Redesigning an antibody against an archaeal winged helix-turn-helix domain

The target is an ArnR1-like winged helix-turn-helix domain-containing protein from a Thorarchaeota archaeon.

Target sequence: MSRKKVYRSKMRILADMMRAVQEAGVEGAGPTKILYAANLSHDRLTQYLEELLEKELITILDSNCSNKTYLLTDKGREFLREFVKVERFSEAFGIEI

Starting antibody, heavy and light variable chains, each numbered straight through from its first residue: VH: QVQLVQSGAEVKKPGSSVKVSCKASGGSIKYFKISWVRQAPGQGLEWMGWIKLLRDRTNYAQKFQGRVIITADESSNTAYMELNSLKSEDTAVYYCAKLGMYVYGESGNPLVTNGFIWGQGTMVTVSS VL: DIVLTQTPLSLPVSLGDQASISCRSSQSLLDRYGYTYLHWYLQKPGQSPKLLIYKVSNRASGVPDRFSGSGSGTDFTLKISRVEAEDLGVYFCSQEDENYIYTFGAGTKLELK

Predicted complex (target, then binder):
């Protein structure tokens, strides 16, 4: 008997990725850390990292040219703050996001 | 360490075009936002536009809309700025720059920037 | 478009003086999240601009603590507590808006009397 899959909205997935980056602090998060923390496939990881970079919600640490590490931007931090408000709103109506 | 190296000085006639190159090292231009800024002799700085190669986005200052074309080539790790229909008032030093993106550490304090790197500048002289 | 007005345009000083440079914006630079992307650069003759202060008051790496930035809304100030010879040059303020459009002040030339 298979278990029912738990669906996450795209917004939730992006928030999970940015939280992983935020938790890594000034050293930044590598792609493997983000992959596991956000429970993503490699294809989805690549797609969403590029979107977050293009939206300037994360950035690549310039001083690490051989391995990509990611840092949370001002915009990314504000996205996470606003996402908490969306979570609280959704929970008040019993809606999962 | 990221560096931006620009092509050499150029002398052009009015009505012609110029294309200035900006080669990056120490990182992939795919992930940069490269701005172009010019400075006429004895004058201030004037933003012309930027490119974000990752999704092929450009943004041009209204003054230059229709005359400027900003492109980039991932394989050569080089950005380009082309300015058409040159006039004498286009005589200036042209800079490419990776202007910064602000990041936060664990404490929530902003880190020193992830950018603010300028090329050495390219003098373009427009004269008859 | 946002206009940044710097005063003075020329600031003659003696070494050891305190210097103060003003940048005034035509519109408030405070965004809806409380950020202000107002920066200060120094440009020495024949060189590209170098960042001194970012986001109003944060010193860039390697910038001495004699440089300080302050202000809010439309009025911003760069101060140099004790001018040294290496501080001479042209100072620019700049701003970046929420659409990543950049504007610059006209510059203030810090020069010896």

Everything here is computed, not measured: the structures are predicted, and a model's judgement of the interface, not an assay, decides how each design fared.

The first design carried heavy-chain Leu54 to Ile and heavy-chain Arg55 to Lys. Upon these substitutions, the complex with the target was predicted to form as readily as with the parent sequence. Both positions lie in CDR-H2. Leu54 had rested against the target's Glu50, Leu53 and Glu54, while Ile54 kept only Glu54. Arg55 lay along Glu54, and Lys55 did the same. Each swap preserved the character of the side chain, greasy for greasy and positive for positive, which may be why little changed. The parent sequence stayed as it was.

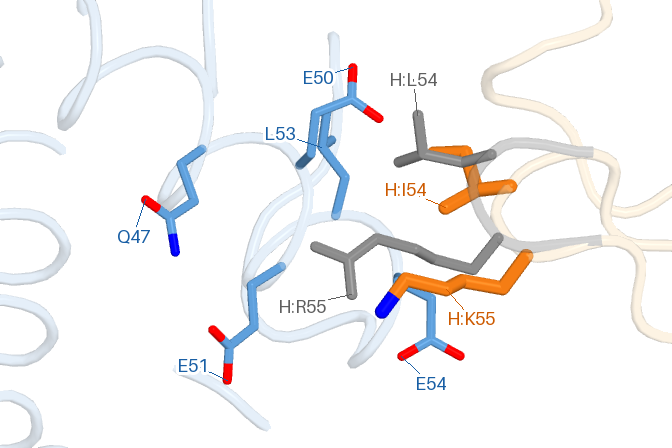
Close-up of heavy-chain Leu54 to Ile and Arg55 to Lys, with the old side chains in gray, the new ones in orange and target residues, including Glu50, Leu53 and Glu54, in blue. These views use one predicted model apiece and draw its polar contacts as dashes; the text counts only contacts that most of the models share.

The next design combined heavy-chain Leu54 to Ser, Lys98 to Asn and Val103 to Ile. With all three in place, the complex was predicted to be far less stable than the parent sequence's. In the parent, Leu54 covered the target's Glu50, Leu53 and Glu54, Lys98 in CDR-H3 formed a salt bridge with Asp62, and Val103 sat against Leu71 and Leu72. The model found no pose it could trust for the new version, so its contacts cannot be read. Serine is too small and polar to replace leucine's greasy surface, and that may have contributed, but the three changes cannot be separated.

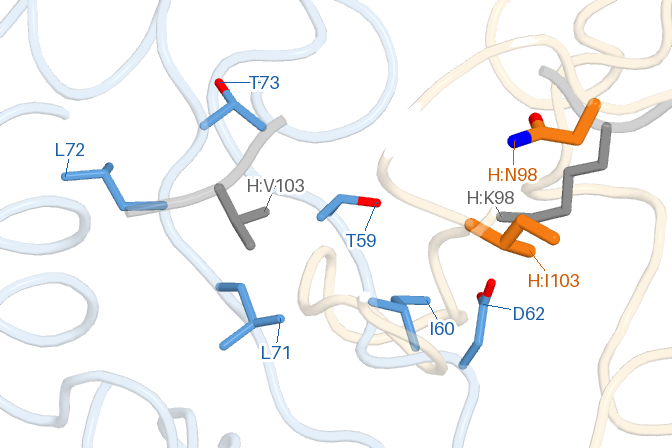
Close-up of heavy-chain Val103 to Ile and Lys98 to Asn, with the variant laid onto the earlier design's pose, near the target's Asp62, Leu71 and Leu72.

Heavy-chain Lys30 to Arg, in CDR-H1, came together with heavy-chain Lys52 to His, in CDR-H2. The pair was expected to weaken binding relative to the parent sequence. Arg30 kept the salt bridge that Lys30 had made with the target's Glu50. Lys52 had formed salt bridges with Glu54 and Glu56 and a hydrogen bond to the backbone of Glu54, whereas His52 merely rested against Glu56. Elsewhere, heavy-chain Tyr31 lost its contacts with the target's Lys68, and Arg57 lost its salt bridge with Glu54. Histidine is mostly uncharged at neutral pH, so it may have given up lysine's charge without putting enough in its place.

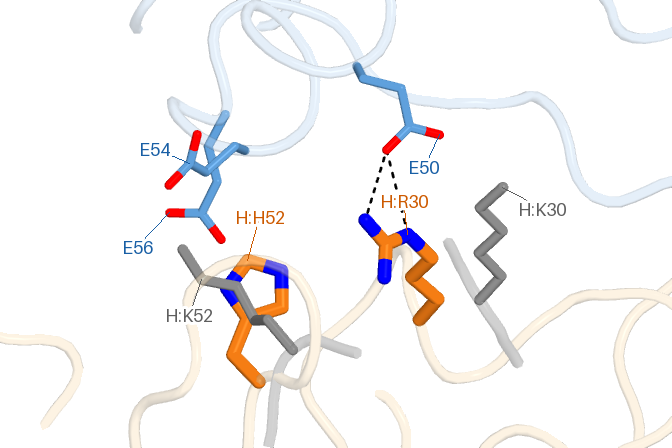
Close-up of heavy-chain Lys52 to His and Lys30 to Arg, with the target's Glu50, Glu54 and Glu56.

Another design paired heavy-chain Glu106 to Arg with light-chain Tyr37 to Leu. Upon these substitutions, the complex was predicted to form far less readily than with the parent sequence. Glu106, in CDR-H3, had only grazed the target's Glu23 and Gly25. Tyr37, in CDR-L1, had been hydrogen-bonded to Asp74. No reliable pose emerged for the variant. Leucine's side chain cannot hydrogen bond, so losing the link to Asp74 is a plausible factor, though Arg106 could also have played a part.

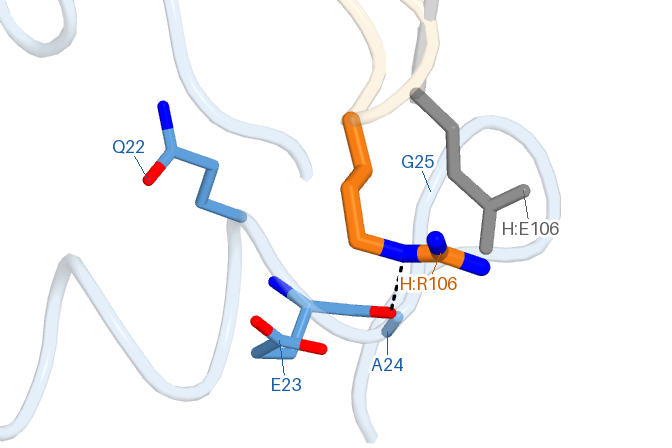
Close-up of heavy-chain Glu106 to Arg, with the target's Gln22, Glu23, Ala24 and Gly25.

Next came heavy-chain Lys33 to Arg, in CDR-H1, with heavy-chain Arg55 to Lys. With both acquired, the complex was predicted to be more stable than the parent sequence's. Yet the contacts at the two positions hardly moved: Arg33 kept the salt bridge Lys33 had made with the target's Glu56, and Lys55 stayed against Glu54 as Arg55 had. Nearby, heavy-chain Val2 gained a backbone-to-backbone hydrogen bond with Asp62, and Ile117 came to rest against that same residue, while Tyr31 moved off Lys68. These shifts do not clearly explain the gain, nor do they say which substitution mattered more. Arg33 and Lys55 were carried forward into a new parent sequence.

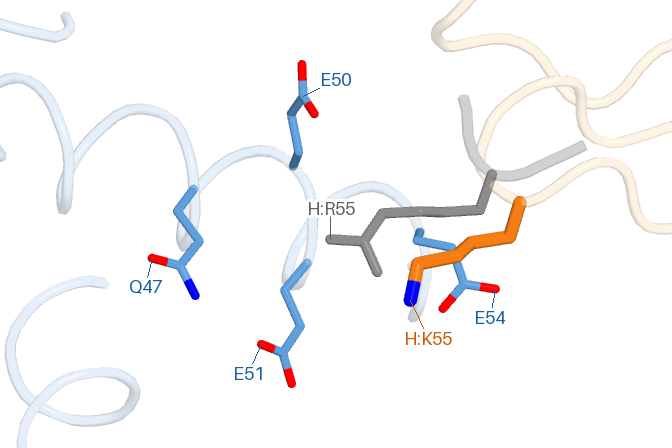
Close-up of heavy-chain Arg55 to Lys, with the target's Gln47, Glu50, Glu51 and Glu54.

On that background, heavy-chain Lys30 to Ser, Arg57 to His and Asn114 to Arg were tried together. They were expected to leave binding about as it was. Ser30 had no steady partner where Lys30 had bridged to the target's Glu50. His57 replaced Arg57's salt bridge to Glu54 with a hydrogen bond. Asn114, in CDR-H3, had hydrogen-bonded to Thr59 and to the backbones of Ile60 and Asp62, but Arg114 made only glancing contact with Leu61 and Asp62. In return, heavy-chain Tyr31 met Lys68, Tyr104 met Thr73 and Leu111 met Leu61. These gains may have offset the losses. The parent sequence was kept.

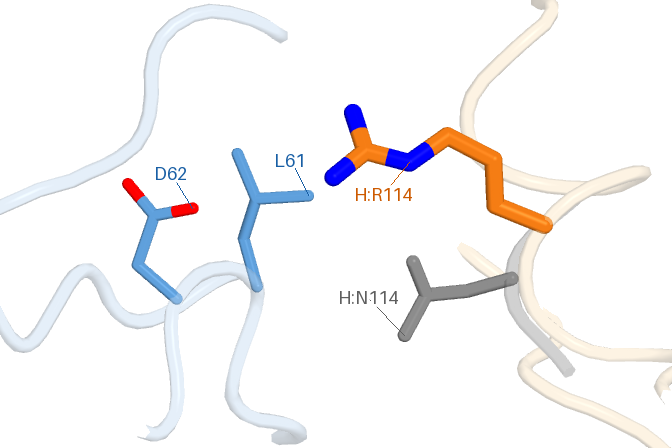
Close-up of heavy-chain Asn114 to Arg, with the old binder laid onto the new pose, beside the target's Leu61 and Asp62.

The following design held heavy-chain Arg33 to Leu, heavy-chain Val103 to Tyr and light-chain Tyr35 to Leu. Upon these substitutions, the complex was predicted to form far less readily than with the parent sequence. Arg33 had bridged to the target's Glu56, and Val103 had sat against Leu71. Light-chain Tyr35 had lain against Asp74 and Glu78 and hydrogen-bonded to Arg77 and Glu78. The model could not place the variant with any certainty. Leucine offers neither charge nor hydrogen bonds, so two polar anchors were probably lost at once, but the part played by Tyr103 cannot be separated out.

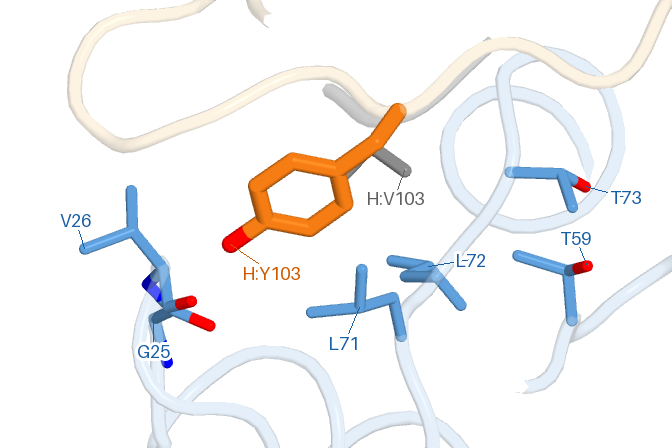
Close-up of heavy-chain Val103 to Tyr, with target residues including Val26, Thr59, Leu71 and Leu72.

Heavy-chain Gly26 to Val, in CDR-H1, was then joined by light-chain Tyr33 to Asp, in CDR-L1. With both in place, the complex was predicted to be far less stable than the parent sequence's. Gly26 had made only slight contact with the target's Asp62, while Val26 leaned on Asn64. Light-chain Tyr33 had rested on Glu78, and Asp33 remained beside it. The whole pose shifted, costing heavy-chain Val2 its backbone hydrogen bond with Asp62 and Asn114 its packing against Thr59 and Asp62. Placing a negative aspartate next to a negative glutamate probably caused repulsion, though Val26 may share the blame.

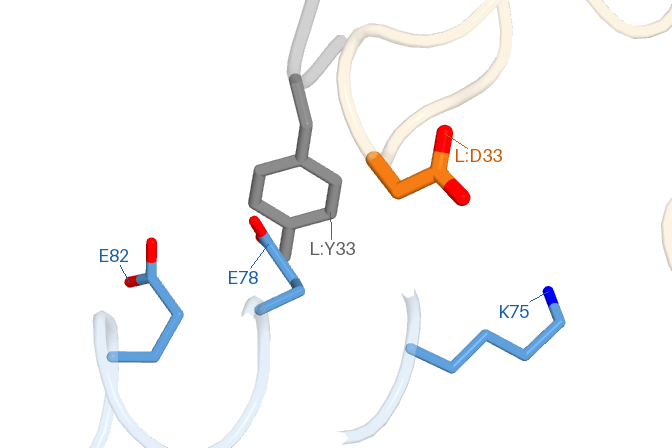
Close-up of light-chain Tyr33 to Asp, with the target's Lys75, Glu78 and Glu82.

Three CDR-H3 substitutions followed: heavy-chain Gly108 to Pro, Leu111 to His and Gly115 to Phe. Together they were expected to improve binding over the parent sequence. Position 108 had no steady target contact before or after. Leu111 had none either, but His111 hydrogen-bonded to the backbone of the target's Val26 and lay against Leu61 and Leu71. Gly115 had used its own backbone to hydrogen bond to Asp62, whereas Phe115 packed against Thr59. Heavy-chain Tyr104 also gained Leu72 and Thr73, while Val2 and Lys98 let go of Asp62. The larger side chains probably covered surface that the loop had left open, although no single change can claim the credit. All three were carried forward.

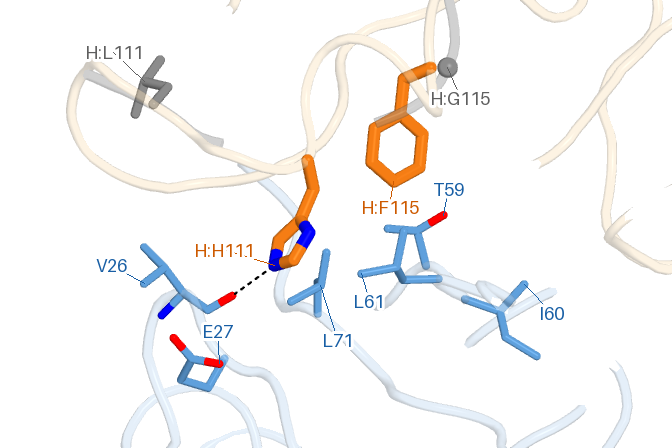
Close-up of heavy-chain Leu111 to His and Gly115 to Phe, with the old binder laid onto the new pose, near target residues including Val26, Thr59, Leu61 and Leu71.

The next combination was heavy-chain Lys52 to Phe, Arg57 to Lys and Tyr102 to Asn. It was expected to weaken binding severely relative to the parent sequence. Lys52 had bridged to the target's Glu56 and hydrogen-bonded to the backbone of Glu54, while Phe52 only lay against Glu56. Lys57 lost Arg57's salt bridge to Glu54. Tyr102, in CDR-H3, had touched Thr73 and shared a backbone-to-backbone hydrogen bond with Asp74, but Asn102 had no steady contact. The pose shifted, and heavy-chain Tyr104 lost its own backbone pairing with Leu72. The loosened CDR-H3 loop may lie behind the drop, but three changes were in play.

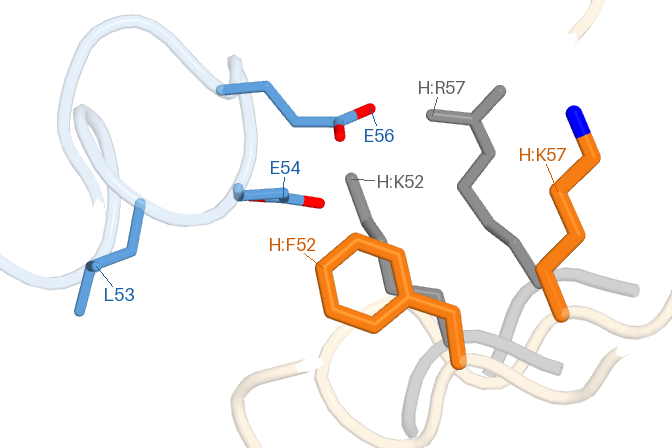
Close-up of heavy-chain Lys52 to Phe and Arg57 to Lys, with the target's Leu53, Glu54 and Glu56.

Heavy-chain Tyr102 to Asn returned, this time with heavy-chain Val112 to Ile. Upon these substitutions, the complex was predicted to form about as readily as with the parent sequence. Asn102 gave up Tyr102's contacts with the target's Thr73 and Asp74, but it hydrogen-bonded to the backbones of Glu56 and Lys75 and rested on Lys75. Position 112 touched nothing steadily in either version, and His111 moved off Leu71. Asparagine's small polar side chain seems to have found substitute partners here. Neither change was kept.

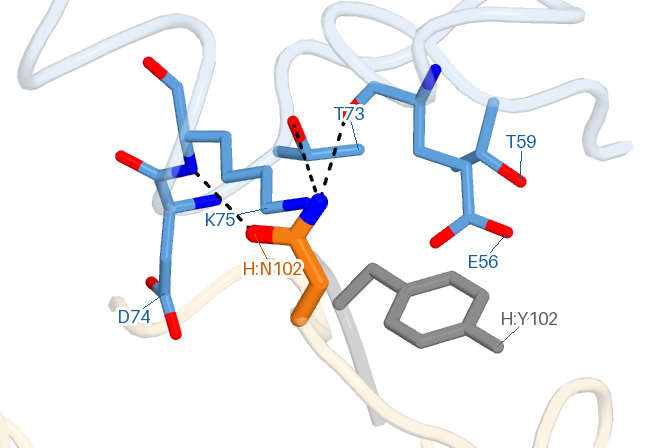
Close-up of heavy-chain Tyr102 to Asn, with target residues including Glu56, Thr73, Asp74 and Lys75.

Heavy-chain Lys52 to Phe was next paired with heavy-chain Tyr102 to Asn, leaving Arg57 alone. With both, the complex was predicted to be far less stable than the parent sequence's. Phe52 again lay against the target's Glu56 without Lys52's polar links, and Asn102 again found no steady partner. The pose shifted. Arg57 lost its salt bridge to Glu54, and Tyr104 lost Leu72, while Lys98 regained Asp62. Changing Arg57 was therefore not needed for so large a drop. As Asn102 had been tolerated beside Ile112, its combination with Phe52 looks the likelier problem.

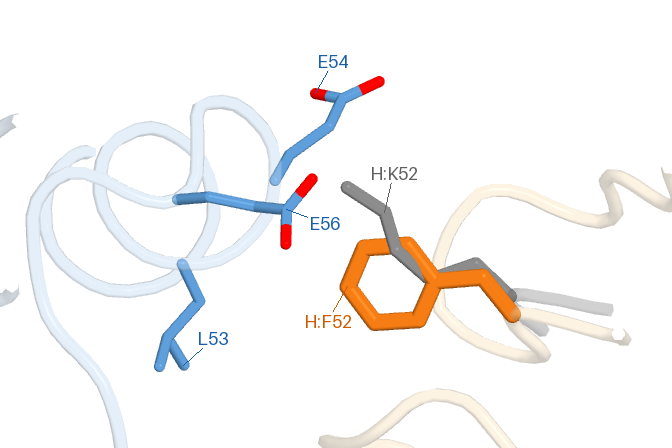
Close-up of heavy-chain Lys52 to Phe in the design that also carried Tyr102 to Asn, with the target's Leu53, Glu54 and Glu56.

Then heavy-chain Lys52 to Phe was tried with heavy-chain Gly100 to Pro, in CDR-H3. This pair was expected to leave binding about as it was in the parent sequence. Phe52 kept Lys52's packing against the target's Glu56 but not its salt bridge. Position 100 made no steady contact either way. Tyr31 exchanged a hydrogen bond with Lys68 for one with Glu50, Tyr102 reached Lys75, and Arg57 lost Glu54. Phenylalanine's broad aromatic face may partly make up for the missing charge, at least with Tyr102 present. The parent sequence stood.

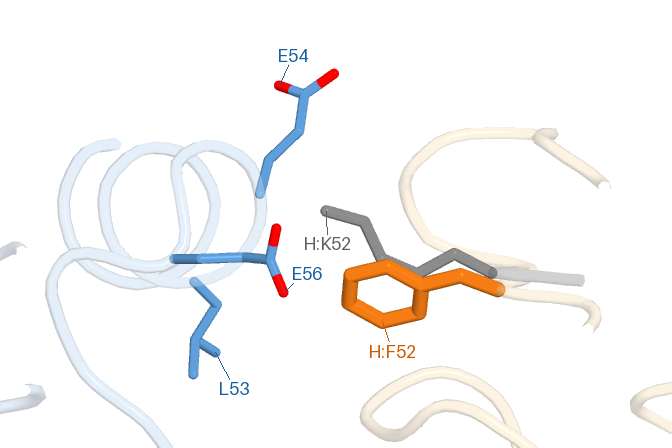
Close-up of heavy-chain Lys52 to Phe in the design that also carried Gly100 to Pro, with the target's Leu53, Glu54 and Glu56.

Attention moved to CDR-L1, with light-chain Tyr35 to Phe and light-chain Tyr37 to Arg. Upon these substitutions, the complex was predicted to form less readily than with the parent sequence. Phe35 still lay against the target's Asp74 and Glu78, but Tyr35's hydrogen bond to Glu78 was gone. Arg37 made no steady contact where Tyr37 had hydrogen-bonded to Asp74. Phenylalanine lacks tyrosine's hydroxyl, which fits the first loss. Two hydrogen bonds disappeared together, so their separate costs are unknown.

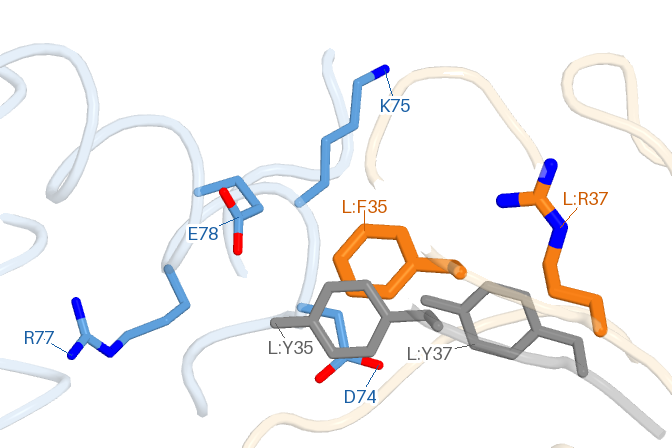
Close-up of light-chain Tyr35 to Phe and Tyr37 to Arg, with the target's Asp74, Lys75, Arg77 and Glu78.

Heavy-chain Lys52 to Phe appeared once more, now with light-chain Tyr102 to Thr, in CDR-L3. With both acquired, the complex was predicted to be more stable than the parent sequence's. Phe52 rested on the target's Glu56 as before, and light-chain position 102 had no steady contact in either version. Heavy-chain Lys55 gained a salt bridge with Glu56, Tyr31 a hydrogen bond with Glu50, and Asn109 a contact with Val26. Arg57 lost Glu54, and His111 lost Val26 and Leu71. Lys55 may have taken over the charge pairing that Lys52 gave up, but the contacts do not show what Thr102 added. Both substitutions were carried forward.

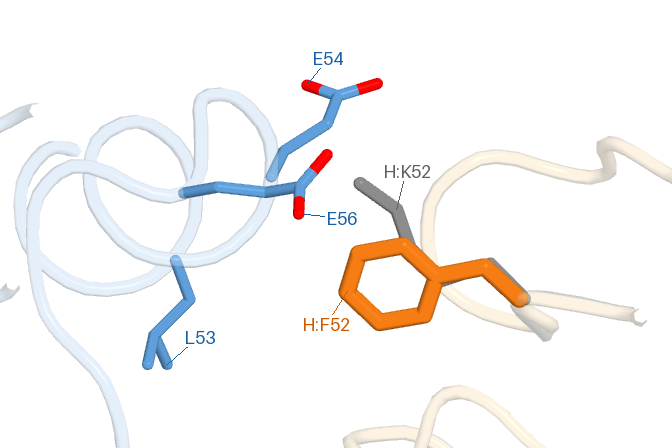
Close-up of heavy-chain Lys52 to Phe in the design that also carried light-chain Tyr102 to Thr, with the target's Leu53, Glu54 and Glu56.

On this newest parent sequence, heavy-chain Tyr31 to Arg, Phe52 to Asp and Asn109 to Glu were combined. They were expected to weaken binding severely. Tyr31 had hydrogen-bonded to the target's Glu50 and Lys68 and covered Leu53 and Ile60, Phe52 had lain on Glu56, and Asn109 had touched Val26. No dependable pose was found for the variant. An aspartate facing Glu56 would probably be repelled, but the other two changes may have done harm as well.

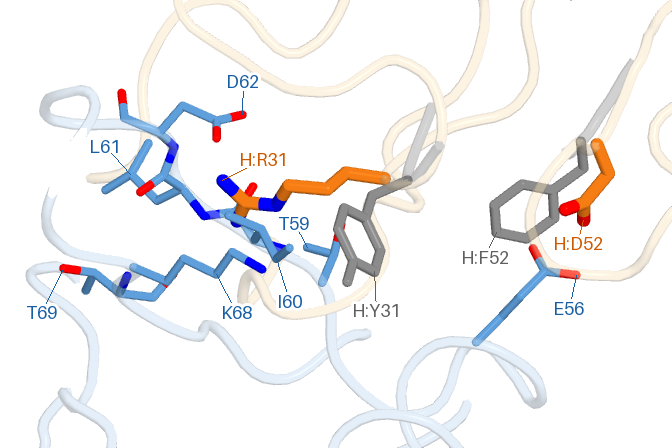
Close-up of heavy-chain Tyr31 to Arg and Phe52 to Asp, with the variant laid onto the earlier design's pose, near target residues including Glu56, Ile60 and Lys68.

The best design was therefore the one that brought in heavy-chain Phe52 and light-chain Thr102, on top of heavy-chain Arg33, Lys55, Pro108, His111 and Phe115. It was predicted to bind far better than the starting antibody.

Best design, heavy and light variable chains: VH: QVQLVQSGAEVKKPGSSVKVSCKASGGSIKYFRISWVRQAPGQGLEWMGWIFLLKDRTNYAQKFQGRVIITADESSNTAYMELNSLKSEDTAVYYCAKLGMYVYGESPNPHVTNFFIWGQGTMVTVSS VL: DIVLTQTPLSLPVSLGDQASISCRSSQSLLDRYGYTYLHWYLQKPGQSPKLLIYKVSNRASGVPDRFSGSGSGTDFTLKISRVEAEDLGVYFCSQEDENYITTFGAGTKLELK

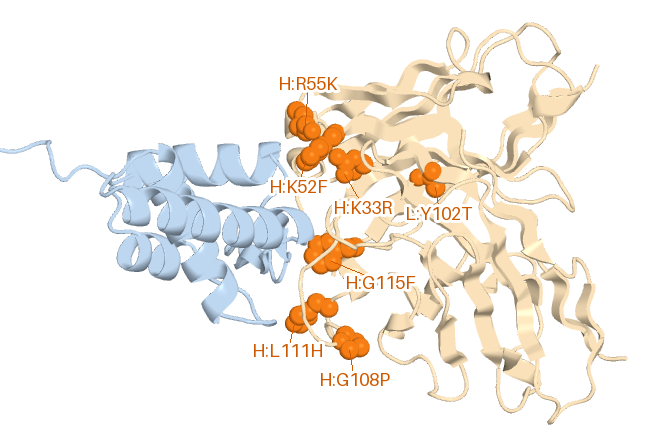
The whole final complex, with the target in pale blue, the binder in pale orange and the side chains that differ from the start as orange spheres.

What does this target want from a binder? The predictions favor positive charge facing its acidic patch of Glu50, Glu54 and Glu56. Heavy-chain position 33 suits lysine or arginine, and leucine there appeared only in a design that failed badly. Position 55 accepts either basic residue. Position 52 is more conditional: phenylalanine worked beside Tyr102 but not beside Asn102, while histidine and aspartate appeared only in weaker designs.

CDR-H3 should lie along the target's Leu71 to Asp74 stretch, with backbone hydrogen bonds from positions 102 and 104. A modest greasy residue, valine, served at 103. Histidine at 111 and phenylalanine at 115 arrived in an improved design and covered greasy surface around Leu61, though their separate worth is untested.

On the light chain, tyrosines at 33, 35 and 37 are the safest choice against Asp74 and Glu78, because every design that altered one was predicted to be worse, always alongside another change. Heavy-chain Tyr31 also looks worth keeping, on similarly mixed evidence.

The main thing to avoid is a new acidic side chain facing Glu56 or Glu78. It is also wise not to trade hydrogen-bonding tyrosines for leucine, or to assume that a substitution tolerated in one background will be tolerated in another.